Substitutions in a nanobody modelled against a Bacteroides salyersiae leucine-rich repeat protein

The target was a leucine-rich repeat domain-containing protein from Bacteroides salyersiae, of which the sequence used may represent a single domain. The site lay across loops of successive repeats and mixed polar and charged side chains with some nonpolar ones. All structures and outcomes here reflect a model's prediction of the interface, and none was measured experimentally.

Target sequence: MSGYGPFEGCNNLKKVVIGNGLTDLTGSIFQGKTNLTEVILGENITTIGSSCFMGCTGLEKITLPKKLRNINGAAFLGCSNLRTIEMPDSLRTLKDQVFEGCGNLQSIILADSLTGEIGNRAFYNCKSLTTITIPDKAESIGQYVFSGCSALEEIIIGNGVKSISGYGPFEGCNNLKKVVIGNGLTDLTGSIFQGKTNL

Starting nanobody: EVQLVESGGGLVQAGGSLRLSCAASGFTLSEVQTYWYRQAPGKEREWVAAISPQRQANYADSVKGRFTISRDNSKNTVYLQMNSLKPEDTAVYYCNVYVDLPDGDEEKYWGQGTQVTVSS

Both chains are numbered sequentially, without an antibody numbering scheme. Each round altered the parent, meaning the best design up to that point, and was compared with it. Substitutions always refer to the binder.

1. In Q33S+Q54T, the CDR1 residue Q33 had hydrogen-bonded to target Q97, while Q54 in CDR2 had rested against target Y4 and Q31 and bonded to the Q31 backbone. The variant ranked about level with the parent and was not kept. S33 only grazed target S51, whereas T54 retained packing and a hydrogen bond with Q31. Together, the shorter polar side chains appeared to be adequate replacements.

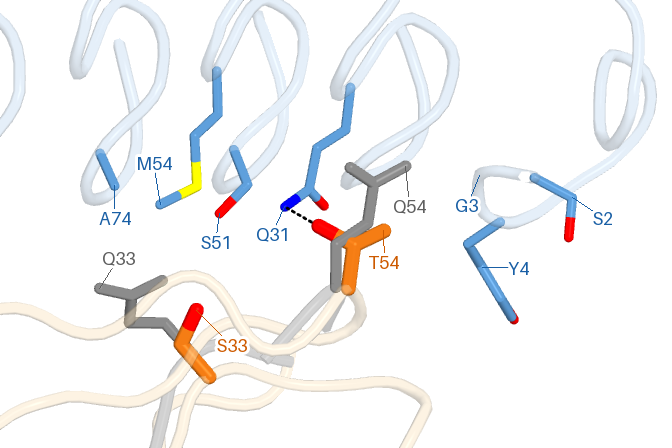
Q33S+Q54T near target Y4, Q31, S51, M54 and A74, with old side chains in gray, new ones in orange and target residues in blue. These views use one predicted model apiece and draw its polar contacts as dashes; the text counts only contacts that most of the models share.

2. A50V+D103E changed a CDR2 alanine that lay just within reach of target Q97 and a CDR3 aspartate that brushed target D24. Predicted binding was essentially unchanged, and the parent stayed. V50 remained marginal to Q97, and E103 only skimmed target D24, T47 and N70, so neither slightly larger side chain found a firm partner.

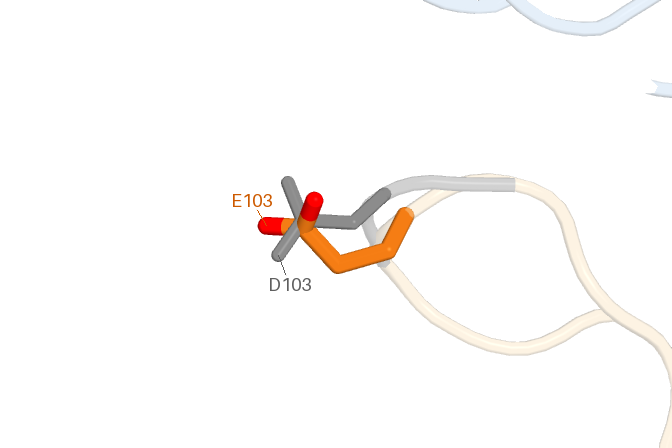
D103E, with no target residue close enough to be drawn.

3. L101F replaced a CDR3 leucine that made only glancing contact with target D24. The design ranked much as before and was set aside. F101 was equally peripheral, which suggested that the aromatic ring had little surface to cover there.

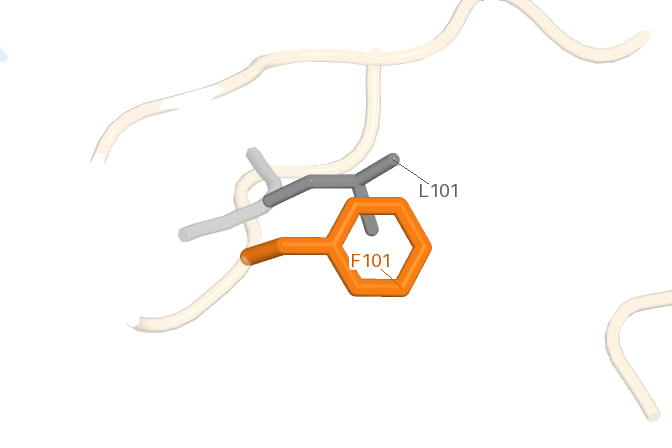
L101F, with no target residue near enough to appear.

4. E106L removed a CDR3 glutamate that lay against target N72 and K95 and formed a salt bridge with the lysine. The modelled interaction held steady, and the substitution was not adopted. L106 packed against target N70, N72 and K95. Contact with these side chains, including the hydrocarbon stem of the lysine, may have offset the lost charge pair.

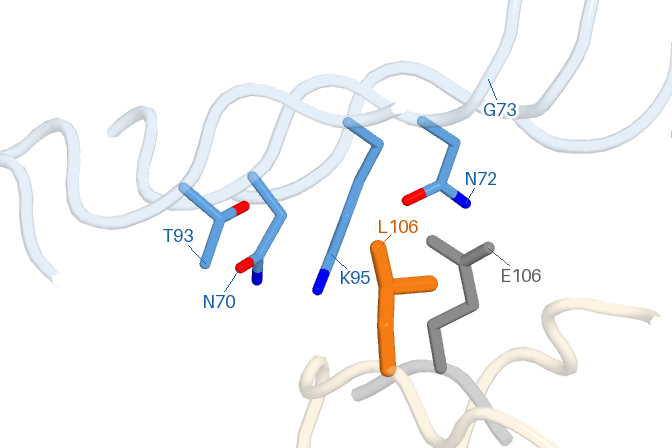
E106L beside target N70, N72, G73, T93 and K95.

5. E31Q+Y59E altered E31 in CDR1, at the fringe of target G3 and S28, and Y59 in CDR2, which lightly touched target R121. The pair made no appreciable difference to the ranking and was dropped. Q31 of the binder had no persistent contact. E59 formed no salt bridge with R121, showing that a nearby opposite charge did not guarantee pairing.

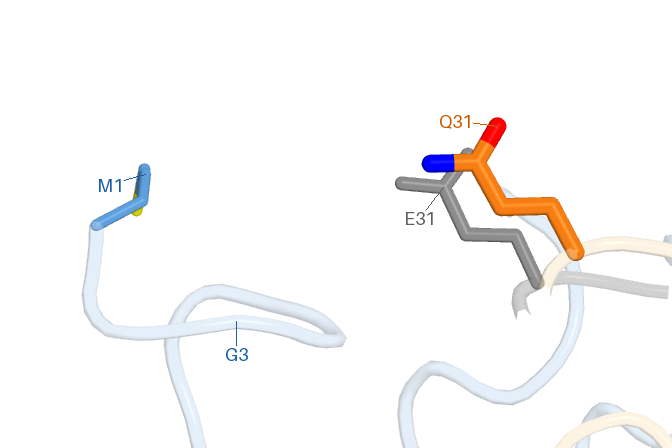
E31Q near target M1 and G3.

6. P102Q exchanged a CDR3 proline that had only slight contact with target D24. The result was a comparable predicted binder, so the parent was retained. Q102 found no stable partner, and the hydrogen bond from binder Y35 to target Q97 disappeared without evident cost.

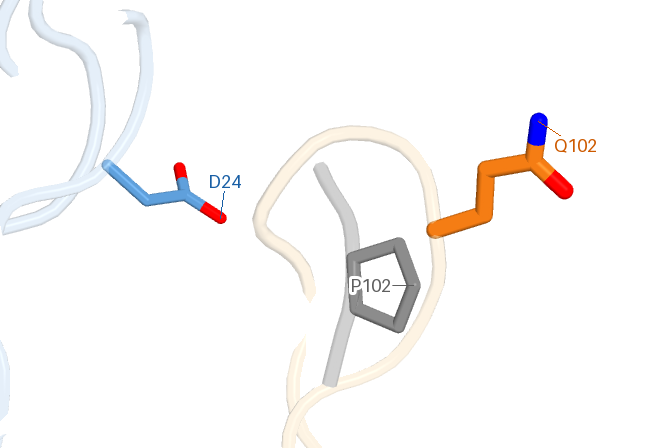
P102Q near target D24.

7. E106H again replaced the glutamate paired with target K95. This variant ranked alongside the parent and was not carried forward. H106 packed on K95 and hydrogen-bonded to it. Since glutamate, leucine and histidine performed alike, a negative charge seemed unnecessary at this position.

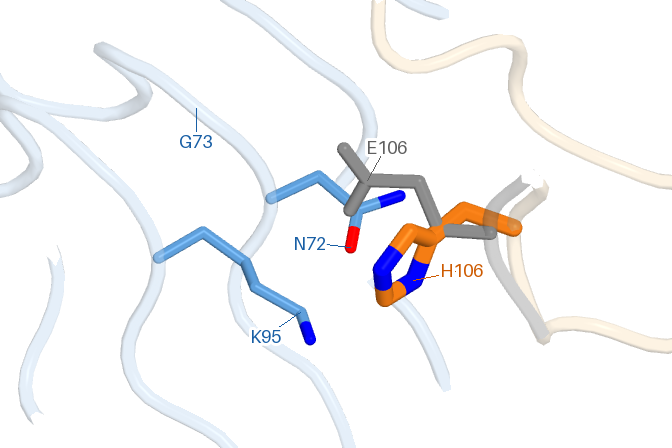
E106H with target N72, G73 and K95.

8. Q33S, now alone, removed the glutamine that bonded to target Q97. The modelled interaction became neither stronger nor weaker, and the parent stood. S33 scarcely reached target S51, while binder D105 gained a salt bridge with target K95. The glutamine's hydrogen bond was apparently dispensable, or was compensated elsewhere.

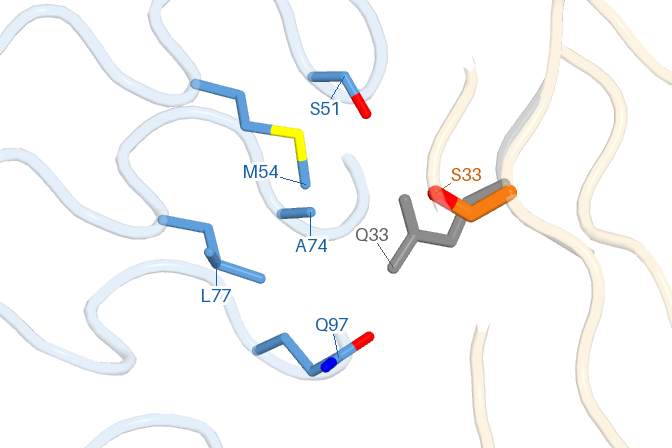
Q33S among target S51, M54, A74, L77 and Q97.

9. P102R placed a positive charge where the proline had skirted target D24. The ranking hardly moved, and the substitution was discarded. R102 stayed at the margin of D24 without forming a salt bridge. Along with rounds 2, 3 and 6, this suggested that the tip of CDR3 contributed little through its side chains.

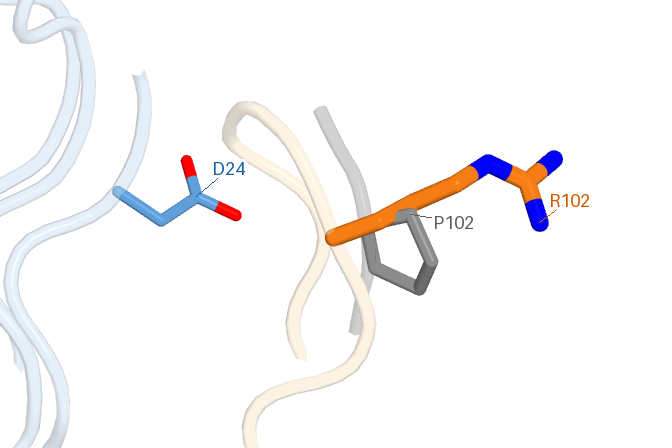
P102R near target D24.

10. Q54K+N58T changed two CDR2 residues: Q54, which contacted target Y4 and Q31, and N58, which loosely bordered target L77, Q97, E100 and R121. The combination was predicted to improve binding and became the parent. K54 formed a salt bridge with target E8 while still packing on Q31, and T58 hydrogen-bonded to Q97, which binder Y35 no longer did. Either new contact could have helped, and the round did not separate their contributions.

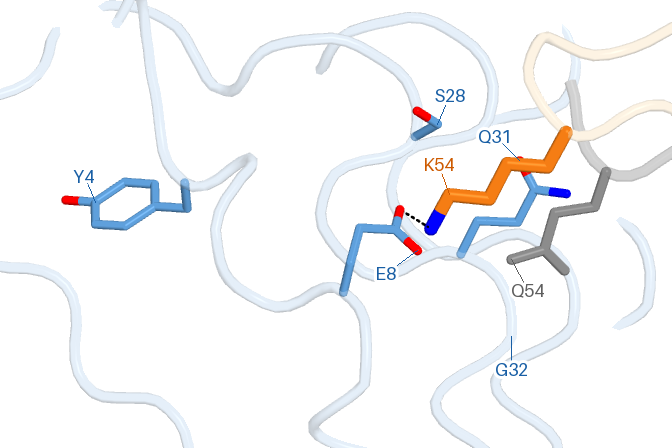
Q54K with target Y4, E8, S28, Q31 and G32.

11. K54E reversed the charge of the lysine that paired with target E8 and lay against Q31. The modelled interaction became much weaker, and K54 was retained. The binder shifted its pose, leaving E54 against target G5 and E8. Binder Q33 and Y37 lost their hydrogen bonds to target Q97 and N120, respectively, and binder Y35 came away from target D96. Repulsion from E8 probably added to the loss of the salt bridge, since uncharged glutamine and threonine had been tolerated here.

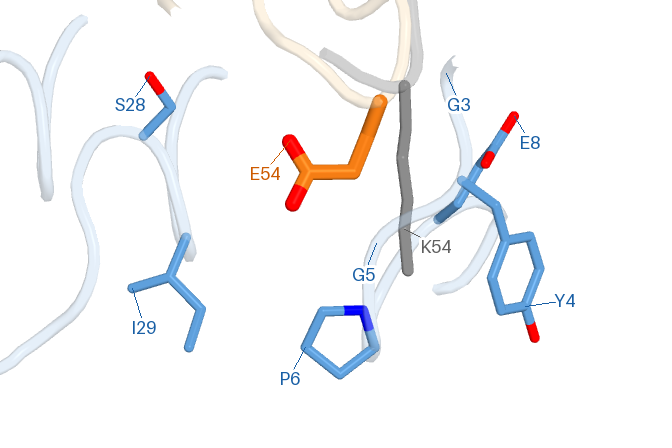
K54E, with the old binder laid onto the new pose, near target G3, Y4, G5, E8 and S28.

12. Q56Y introduced an aromatic ring in place of a CDR2 glutamine that rested on target M54. The variant was a better predicted binder and took over as parent. Y56 kept the contact with M54 and extended it to target L77. The broad ring probably covered this hydrophobic patch more effectively than the amide had.

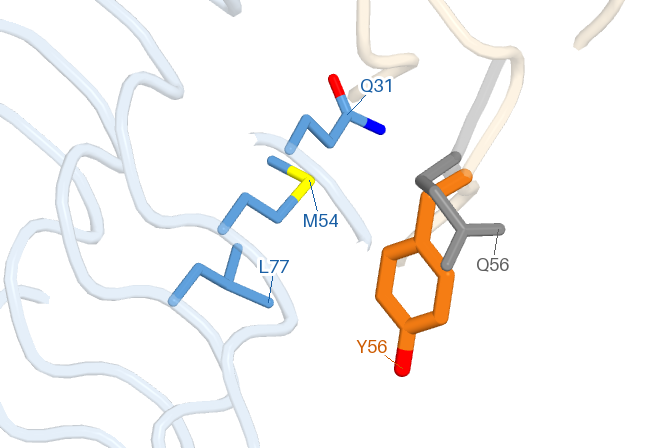
Q56Y beside target Q31, M54 and L77.

13. A50L enlarged the alanine at the edge of target Q97. The design ranked far worse and was rejected. L50 itself still made little contact, but binder Q33 lost its interactions with target A74 and Q97, and binder Y98 no longer packed on target K95. Valine had been tolerated in round 2, albeit in a paired change on an earlier parent, so leucine may have exceeded the available space and disturbed its neighbours.

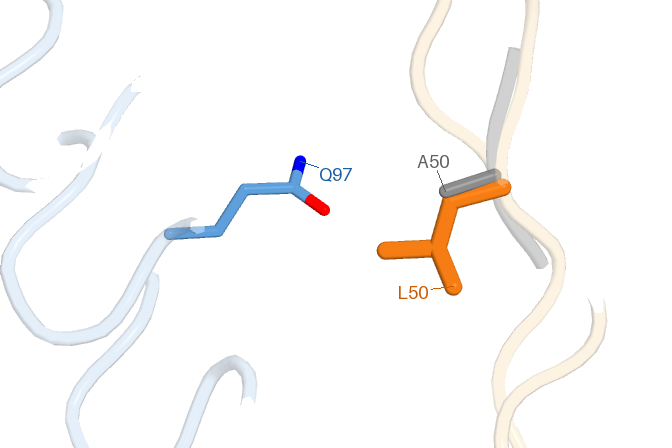
A50L near target Q97.

14. Q33L replaced the glutamine that, in this parent, hydrogen-bonded to target S51 and Q97 and packed on A74. The modelled interaction grew stronger, and L33 was carried forward. The leucine settled against target G73 and A74, and binder Y98 gained a hydrogen bond to the backbone of target D96. This came despite binder E106 and K108 losing polar contacts with target N72 and E117, respectively. The small nonpolar surface seemed to favor hydrophobic bulk, which serine had not supplied in rounds 1 and 8.

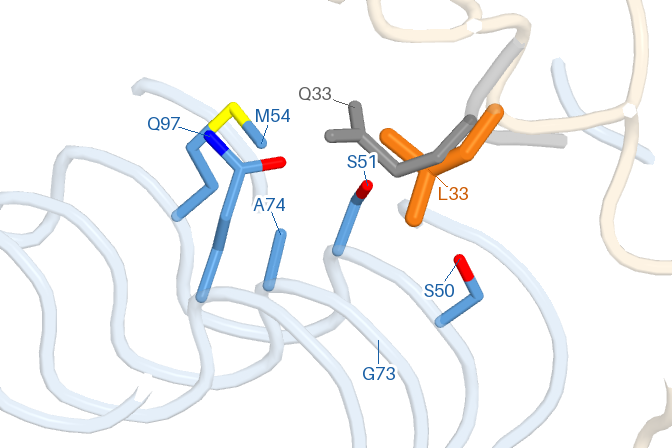
Q33L among target S50, S51, M54, G73, A74 and Q97.

15. S52K lengthened a CDR2 serine that hydrogen-bonded to target Q31 and touched M54. It was predicted to impair binding, and S52 was kept. K52 packed on target M54, A74 and L77 and bonded to Q97, so the contacts alone did not explain the decline. One possibility was the cost of burying a charge on a nonpolar patch without an acidic partner.

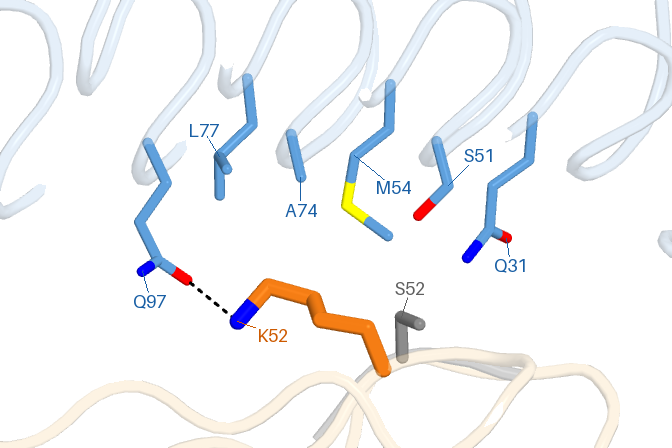
S52K with target Q31, S51, M54, A74, L77 and Q97.

The best design was that of round 14, carrying Q33L+Q54K+Q56Y+N58T. It ranked far better than the starting nanobody, and its interface was predicted with confidence.

Final nanobody: EVQLVESGGGLVQAGGSLRLSCAASGFTLSEVLTYWYRQAPGKEREWVAAISPKRYATYADSVKGRFTISRDNSKNTVYLQMNSLKPEDTAVYYCNVYVDLPDGDEEKYWGQGTQVTVSS

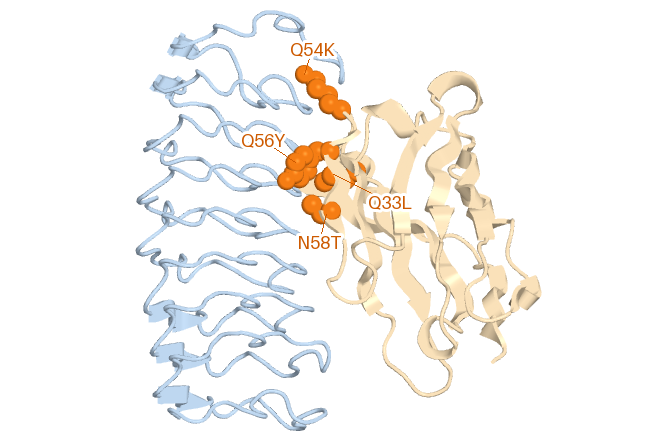
The final complex, with the target in pale blue, the binder in pale orange and side chains that differ from the start as orange spheres.

Against this target, the predictions favored hydrophobic cover of the nonpolar patch, with leucine at binder position 33 over target G73 and A74 and tyrosine at 56 over target M54 and L77. They also favored lysine at 54, facing target E8, together with threonine at 58, bonded to target Q97, and small residues at 50 and 52.

The remaining interface rested largely on positions that were never varied, so their requirements went untested. Binder Y35, Y98 and K108 engaged target D96, and binder D105 paired with target K95. In the framework, Y37, residues 44 to 47 and D61 met target N120, R121, Y124, Q143 and S165 to Y167. Position 106 accepted several kinds of side chain against K95, and changes at 101 to 103 offered no predicted gain. The features to avoid, according to the modelling, were an acidic residue at 54, leucine-sized bulk at 50 and a long, charged side chain at 52.